Researcher: The target is an SOS-response transcriptional repressor.

Target sequence: MTESIVARNTKRIIDEKCYNKGAIGRKAGYDIKKFSNMLHGRKIITDIDVFNIANALEVEPNELFKE

Starting binder: SNAAAHAGVGDDPRARRAFLRAIRIARKSINEGVSSVSRRDVRAMKRLMRYIDRNRDKLGPFADFLYDNMARIVREAEALQ

Co-folded model of the target and the binder:
Amino acid sequence: MTESIVARNTKRIIDEKCYNKGAIGRKAGYDIKKFSNMLHGRKIITDIDVFNIANALEVEPNELFKE
Amino acid sequence: SNAAAHAGVGDDPRARRAFLRAIRIARKSINEGVSSVSRRDVRAMKRLMRYIDRNRDKLGPFADFLYDNMARIVREAEALQ
């Protein structure tokens, strides 16, 4: 199971801002199963997903691509 | 606010409107199939792709991600037209 750069940064930001993972997933428009699959590399993250996740995290989309 | 999610195409209001249109077209393609992507939609996406090409040095990696997705949608839509 391979973690994407977007998934890694999403988890990092959730931890840094002390967000609730389930709450962020729902705010982005996903059920918990779909969001979990994205974060663990079982589902591909598209440009639409990056936009939705960035909005939910209240960050610029480029933040999700930091190395 | 959605200001924080400027789509990674910079602060140019025209570019931001083009990006939001491209996202709307991508959603339509997923929900209704690529056949829903009109010739006008293809032209709009190509315009944004040219903008990204001209401005890569001041854009971020999300713009590259958008470019690749738009290129795929354009290719698929034109194959049907």
């Amino acid at each position: 199971m391979t973690e994407s750069i977007v998934a890694r940064n999403t988890k990092r930001i959730i931890d840094e801002k002390c967000y609730n993972k389930g709450a962020i997933g729902r705010k982005a428009g996903y059920d918990i199963k779909k969001f979990s699959n994205m974060l663990h590399g079982r589902k591909i993250i598209t440009d639409i997903d990056v936009f939705n996740i960035a909005n939910a995290l209240e960050v610029e989309p480029n933040e999700l691509f930091k190395e | 606010s959605n200001a924080a999610a400027h789509a990674g195409v910079g602060d140019d209001p025209r570019a931001r409107r083009a990006f939001l249109r491209a996202i709307r077209i991508a959603r339509k393609s997923i929900n209704e199939g690529v056949s829903s992507v009109s010739r006008r939609d293809v032209r709009a996406m190509k315009r944004l792709m040219r903008y990204i090409d001209r401005n890569r040095d001041k854009l971020g990696p999300f713009a590259d991600f958008l470019y690749d997705n738009m290129a795929r949608i354009v290719r698929e839509a034109e194959a049907l037209q």

Every structure and change in binding here comes from prediction, with nothing measured at the bench.

The first step is F65M, in the binder's fourth helix. What happens?

Modeller: The modelled interface improves. Binder Met65 lies against the same target residues as the phenylalanine did: Thr46, Asp47, Val50 and Phe65. A flexible hydrophobic chain may fit this patch more comfortably than a rigid ring. Met65 joins the baseline, the best design so far.

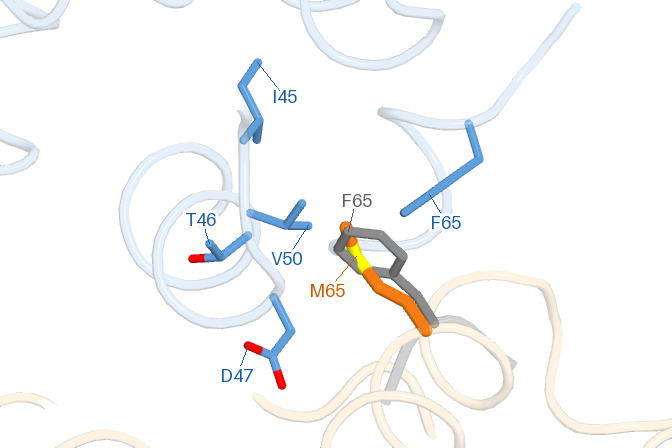
F65M beside target Thr46, Asp47, Val50 and Phe65, with the old side chain gray, the new one orange and target residues blue. Dashes in these pictures mark polar contacts in a single prediction; the description keeps to bonds found in a majority of the models.

Researcher: What about A7M/I23L/I30S?

Modeller: Again the modelled interface improves, and all three swaps stay. In a binder loop, Met7 reaches target Phe51, where alanine had no lasting contact. In the second helix, Leu23 keeps Phe51 and adds target Asp47 and Ile48, while Ser30 gives up a faint touch on Ile48. Extra nonpolar cover for Phe51 may help, but no swap can be credited individually.

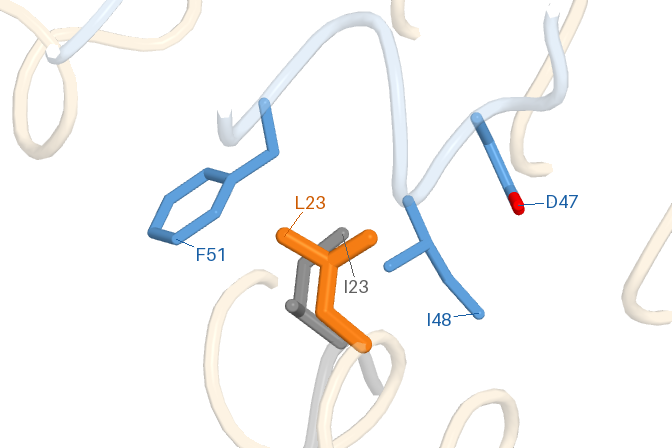
I23L with target Asp47, Ile48 and Phe51.

Researcher: And A3L/A4I/R27I on that baseline?

Modeller: The modelled interface deteriorates sharply, leaving no reliable placement for the binder. In its first helix, Ala3 sat against target Glu58 and Val59, and Ala4 against Phe51 and Asn55, with a backbone hydrogen bond to the latter. Binder Arg27 rested on target Ile48. Crowding or loss of the long basic chain could be responsible.

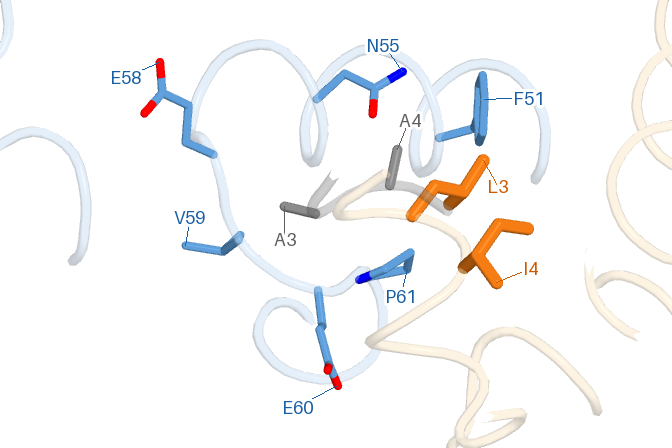
A3L and A4I, overlaid on the earlier pose, near target Phe51, Asn55, Glu58 and Val59.

Researcher: How does R27Q/F62Y/N69I fare?

Modeller: Far worse than the baseline, with no trustworthy binding mode. Binder Phe62, in the fourth helix, nestled among target Asp47, Val50, Pro61 and Phe65, its backbone hydrogen-bonded to Asn62. Tyrosine adds a hydroxyl that may be hard to bury there. Isoleucine also cannot make binder Asn69's hydrogen bond to Asp47, and position 27 loses its charge, so there are several suspects.

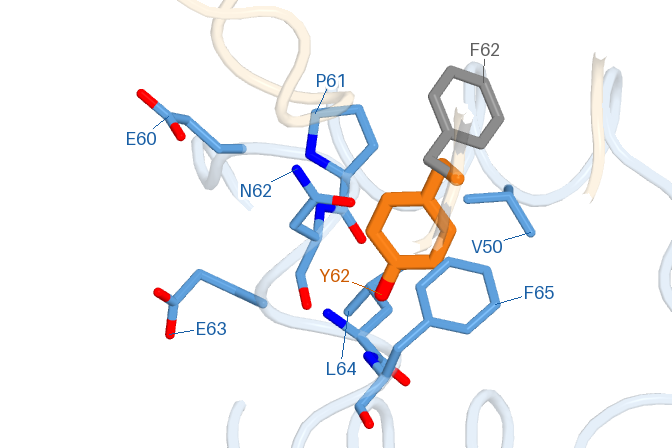
F62Y, overlaid on the earlier pose, near target Val50, Pro61, Asn62 and Phe65.

Researcher: What does A26L do alone?

Modeller: The modelled interface holds about level. Binder Ala26, in the second helix, rested on target Ile48. Leucine only grazes Ile48 and Asp47, and binder Leu23 loses its contact with Asp47. The extra bulk seems to buy nothing here, and the baseline keeps alanine.

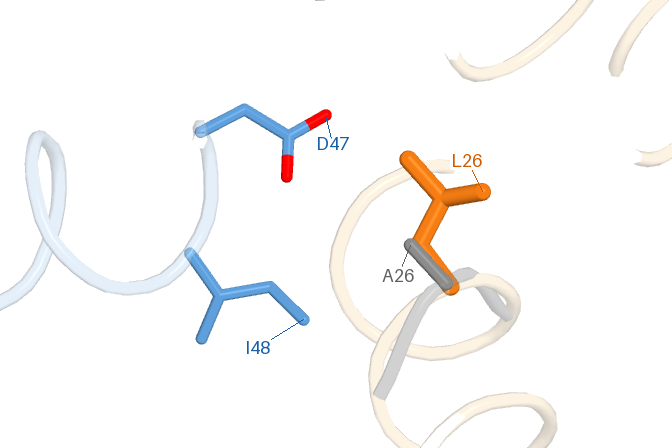
A26L with target Asp47 and Ile48.

Researcher: Then H6G/A26L/G60S?

Modeller: There is a large deterioration, and the binder's position becomes uncertain. Binder His6 only brushed target Glu60, and binder Gly60 only brushed Asn62, so the contacts explain little. A26L was tolerated alone, which suggests the other swaps or the combination. Adding glycine to a helix or removing it from a loop can disturb the backbone.

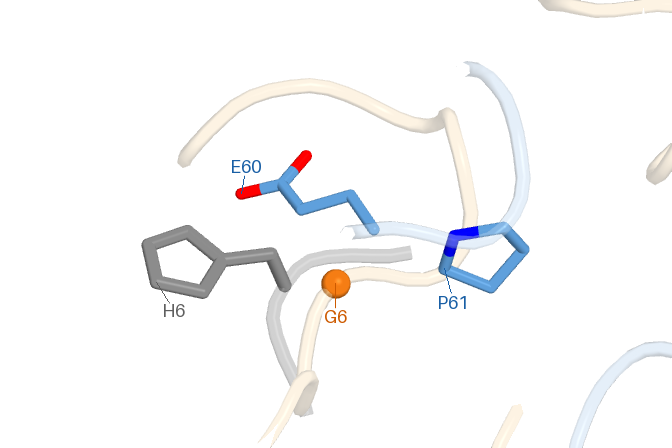
H6G near target Glu60 and Pro61.

Researcher: What comes of A4F/G60Y/F62Y?

Modeller: The modelled interface deteriorates badly, with no convincing pose. Large rings replace binder Ala4, next to target Phe51 and Asn55, and binder Gly60, near Asn62. The hydroxyl at binder position 62 is also back. Crowding is plausible, though its source is unresolved.

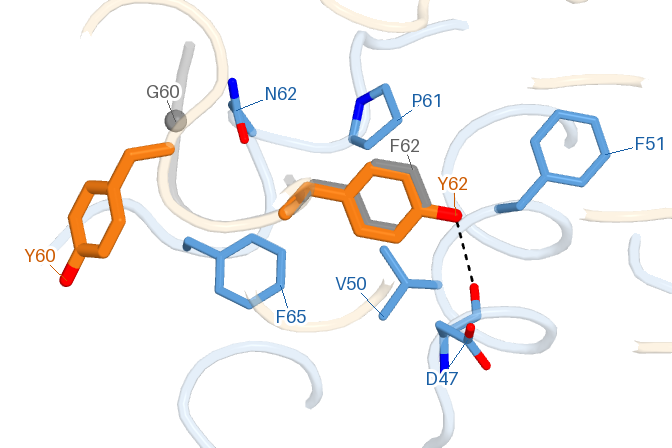
F62Y and G60Y with target Asp47, Val50, Pro61, Asn62 and Phe65.

Researcher: Next is M7H/L23R/L66A.

Modeller: That makes the modelled interface much worse. Binder His7 only skims target Phe51, Glu60 and Pro61, whereas methionine lay against Phe51. Binder Arg23 keeps Phe51 and hydrogen-bonds to target Asn52, but loses Asp47 and Ile48. In the fourth helix, Ala66 hardly reaches Asp47, which leucine covered. The new hydrogen bond apparently cannot repay the lost packing.

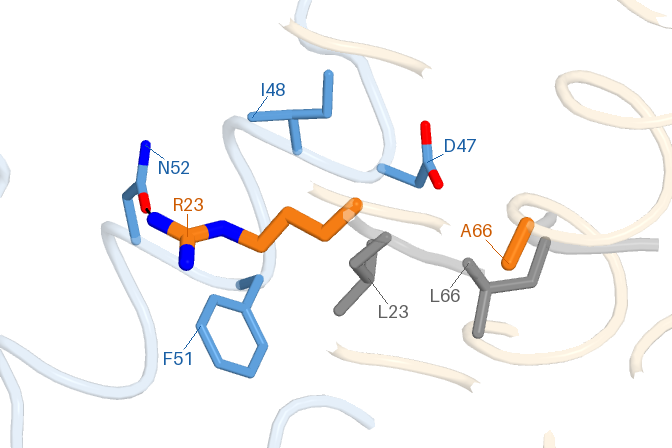
L23R and L66A with target Asp47, Ile48, Phe51 and Asn52.

Researcher: And A4L/A26G/R27K?

Modeller: The modelled interface is essentially unchanged, so the baseline stands. Binder Leu4 keeps target Phe51 but loses Asn55 and its backbone hydrogen bond. Gly26 has only slight contact with target Ile48, while Lys27 leans on it as arginine did. This suggests that position 4 can take some bulk, and that another long, basic chain can serve at 27.

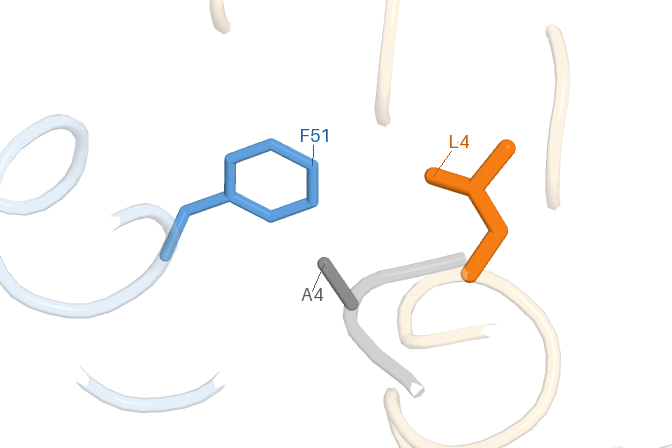
A4L beside target Phe51, with the old binder overlaid on the new pose.

Researcher: What about A3V/R27L/L66E?

Modeller: The modelled interface deteriorates steeply, and the binder docks differently. Its Val3 moves from target Glu58 and Val59 to Phe51. Its Leu27 leaves Ile48 for target Ile45, Thr46, Asp47, Val50 and Phe65, while its Glu66 hydrogen-bonds to Asn62. In the old pose, that glutamate would face target Asp47, so repulsion may contribute to the shift.

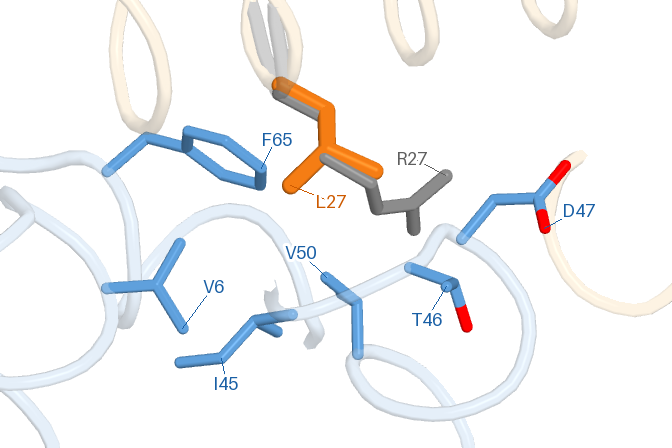
R27L near target Ile45, Thr46, Asp47, Val50 and Phe65, with the old binder overlaid on the new pose.

Researcher: How does M7Y/G8A/M65G turn out?

Modeller: Much worse, and the prediction cannot settle on a placement. Glycine strips away the binder side chain that covered target Thr46, Asp47, Val50 and Phe65, a likely cost. But the loop changes too, at binder Met7, which met target Phe51, and Gly8, which grazed Glu60 and Asn62.

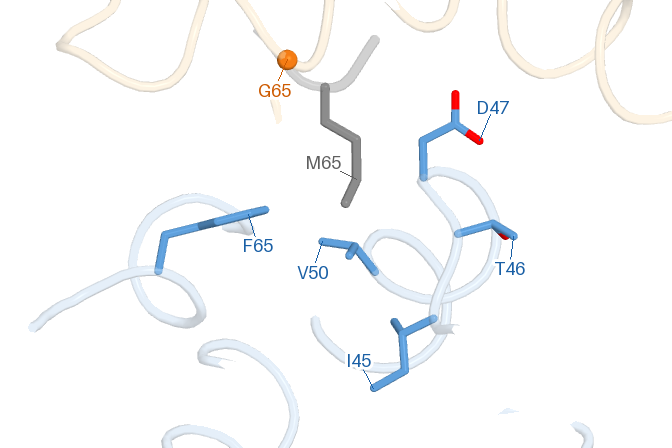
M65G, overlaid on the earlier pose, with target Thr46, Asp47, Val50 and Phe65.

Researcher: And A3I/P61L/L66F?

Modeller: The modelled interface deteriorates. Binder Ile3 trades target Glu58 and Val59 for a light touch on Asn55. Leu61 keeps proline's contact with target Phe65, but meets Asn62 through a backbone hydrogen bond in place of packing. Phe66 still covers target Asp47. Binder Arg27 gains a hydrogen bond to target Asn52, yet Leu20 loses Phe51 and Leu23 loses Asp47, suggesting that the second helix sits less snugly.

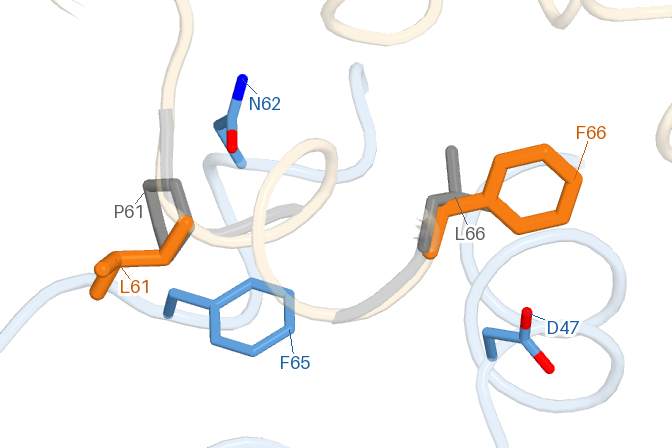
P61L and L66F with target Asp47, Asn62 and Phe65.

Researcher: What happens with H6L/L23I/A26L?

Modeller: The modelled interface improves, making this the new baseline. Binder Leu6 lies on target Phe51, where histidine only brushed Glu60. The restored Ile23 holds Ile48 and Phe51 but releases Asp47, and Leu26 rests on Ile48. Elsewhere in the binder, Met7 leaves Phe51, Phe62 reaches it, and Arg27 hydrogen-bonds to target Asn52. Since A26L alone was neutral, the gain probably needs at least one of its partners, perhaps through a better hydrophobic fit around Phe51.

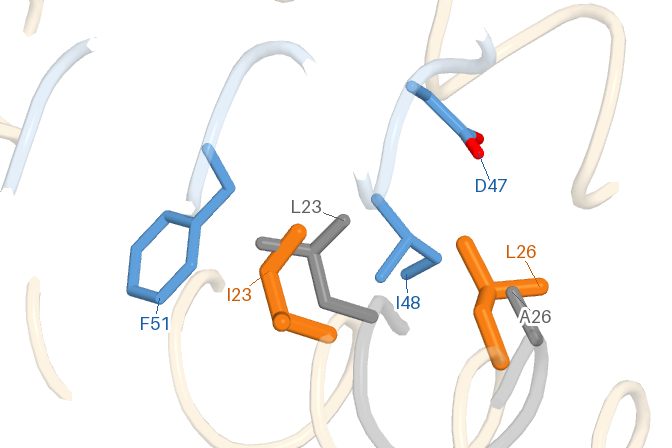
L23I and A26L with target Asp47, Ile48 and Phe51.

Researcher: From there, M65R?

Modeller: A severe deterioration follows, with no dependable pose. Binder Met65 covered target Thr46, Asp47, Val50 and Phe65. Arginine might seem a good partner for Asp47, but its charge would probably be buried against the valine and phenylalanine. That fits the better predictions for both methionine and phenylalanine at this binder position.

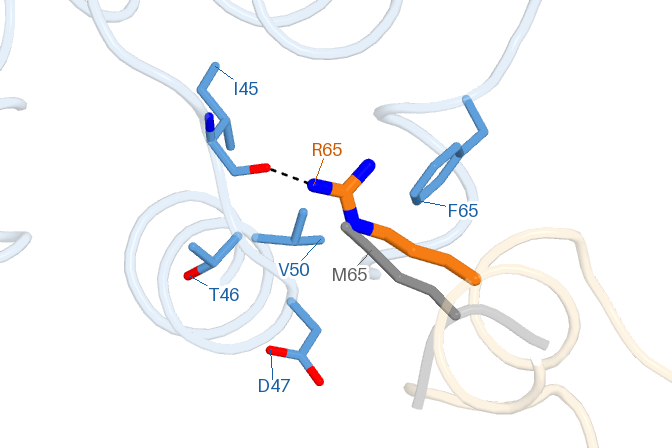
M65R with target Thr46, Asp47, Val50 and Phe65.

Researcher: What about I23L/L26F/N69A?

Modeller: The modelled interface deteriorates greatly, and no clear docking emerges. Binder Ile23 met target Ile48 and Phe51, and leucine has served there before. That makes the other swaps likelier causes: binder Phe26 may crowd Ile48, and Ala69 cannot hydrogen-bond to target Asp47.

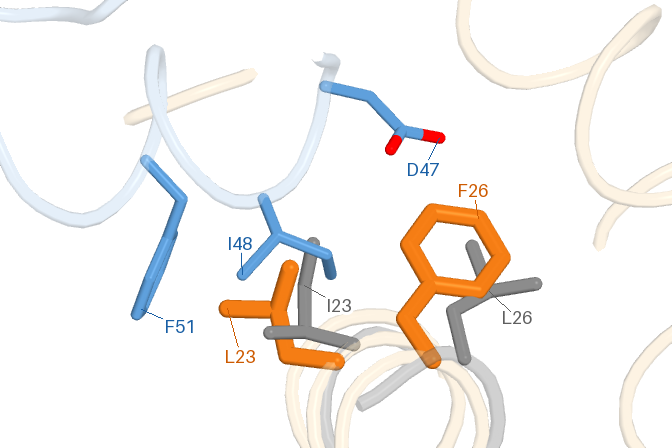
I23L and L26F, overlaid on the earlier pose, with target Asp47, Ile48 and Phe51.

Researcher: And N2I/A4I/L59E?

Modeller: The modelled interface gets worse. Binder positions 2 and 59 lose faint contacts with target Asn55 and Asn62, respectively, while position 4 shifts its light touch from Glu60 to Pro61. Such marginal contacts hardly explain the decline.

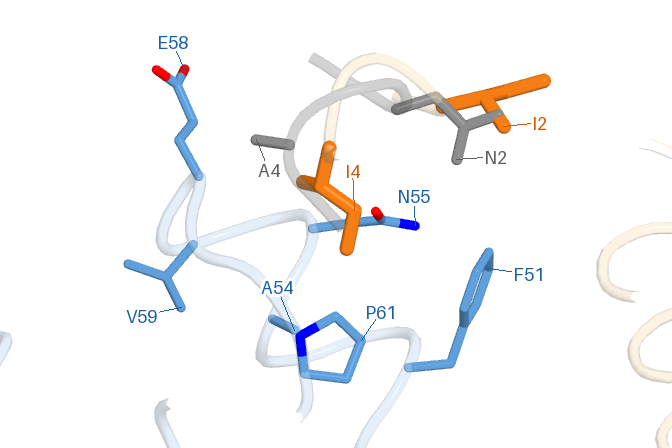
A4I and N2I near target Phe51, Asn55, Glu58 and Pro61.

Researcher: What does F62L do?

Modeller: The modelled interface deteriorates drastically, and the binder has no credible placement. Its Phe62 spanned target Asp47, Val50, Phe51, Pro61 and Phe65, with a backbone hydrogen bond to Asn62. Leucine is hydrophobic too, so this lone swap suggests that the ring's size and flat shape matter.

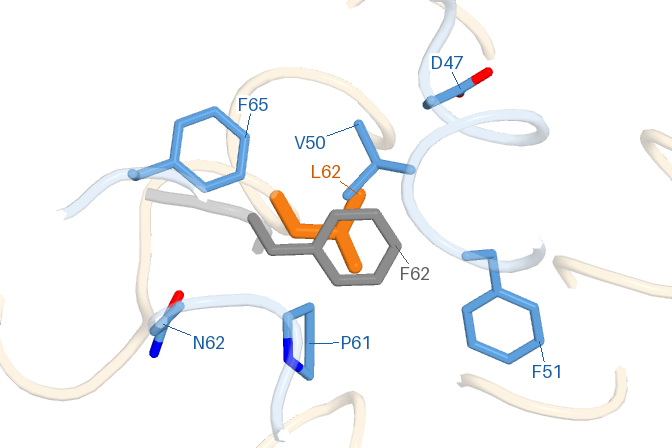
F62L among target Asp47, Val50, Phe51, Pro61, Asn62 and Phe65.

Researcher: And G60S/P61W/F62Y?

Modeller: Far worse in the model, again without a reliable pose. Binder Gly60 and Pro61 lead into the fourth helix beside target Asn62, with the proline also against target Phe65. Serine and tryptophan may distort that turn. Every tyrosine variant at binder position 62 fares poorly, though always alongside other swaps.

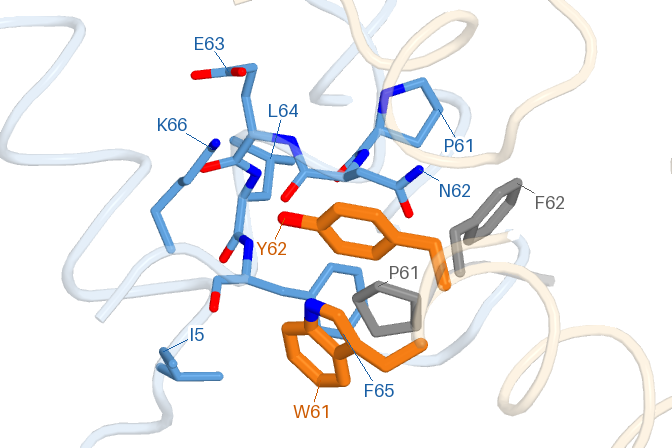
F62Y and P61W, overlaid on the earlier pose, near target Pro61, Asn62 and Phe65.

Researcher: Which design is best overall?

Modeller: The baseline reached with H6L/L23I/A26L. It differs from the start by H6L/A7M/A26L/I30S/F65M, and its predicted interface is confident and far better.

Final binder: SNAAALMGVGDDPRARRAFLRAIRILRKSSNEGVSSVSRRDVRAMKRLMRYIDRNRDKLGPFADMLYDNMARIVREAEALQ

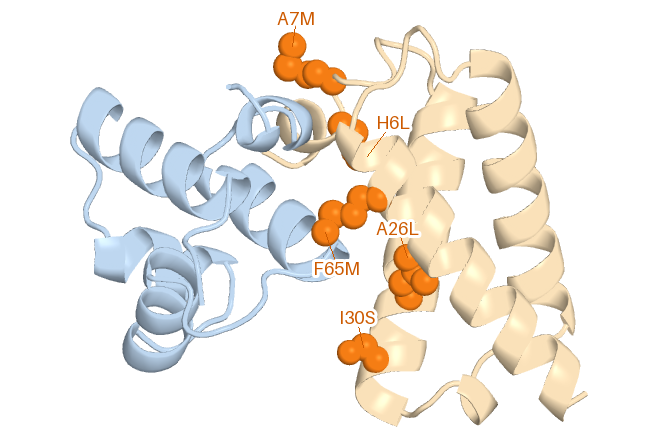
The final complex, with the target pale blue, the binder pale orange and side chains that differ from the start as orange spheres.

Researcher: So what does this target want from a binder?

Modeller: The predictions favor hydrophobic cover for two neighboring patches. Around target Val50, Pro61 and Phe65, they favor binder Phe62 and Met65, flanked by Pro61. Single swaps give the clearest evidence here: avoid leucine at 62 and arginine at 65. Over target Ile48 and Phe51, they favor aliphatic chains at binder positions 6, 20, 23 and 26.

The polar contacts to preserve are binder Asn69 with target Asp47, the backbone of binder Phe62 with target Asn62, and binder Arg27 with target Asn52, although lysine appears tolerable at 27. Leucine at binder position 66 suits the packing against Asp47. On the weaker evidence of combined swaps, the predictions disfavor tyrosine at 62, an acid at 66, losing Asn69, and replacing the binder's Gly60 or Pro61.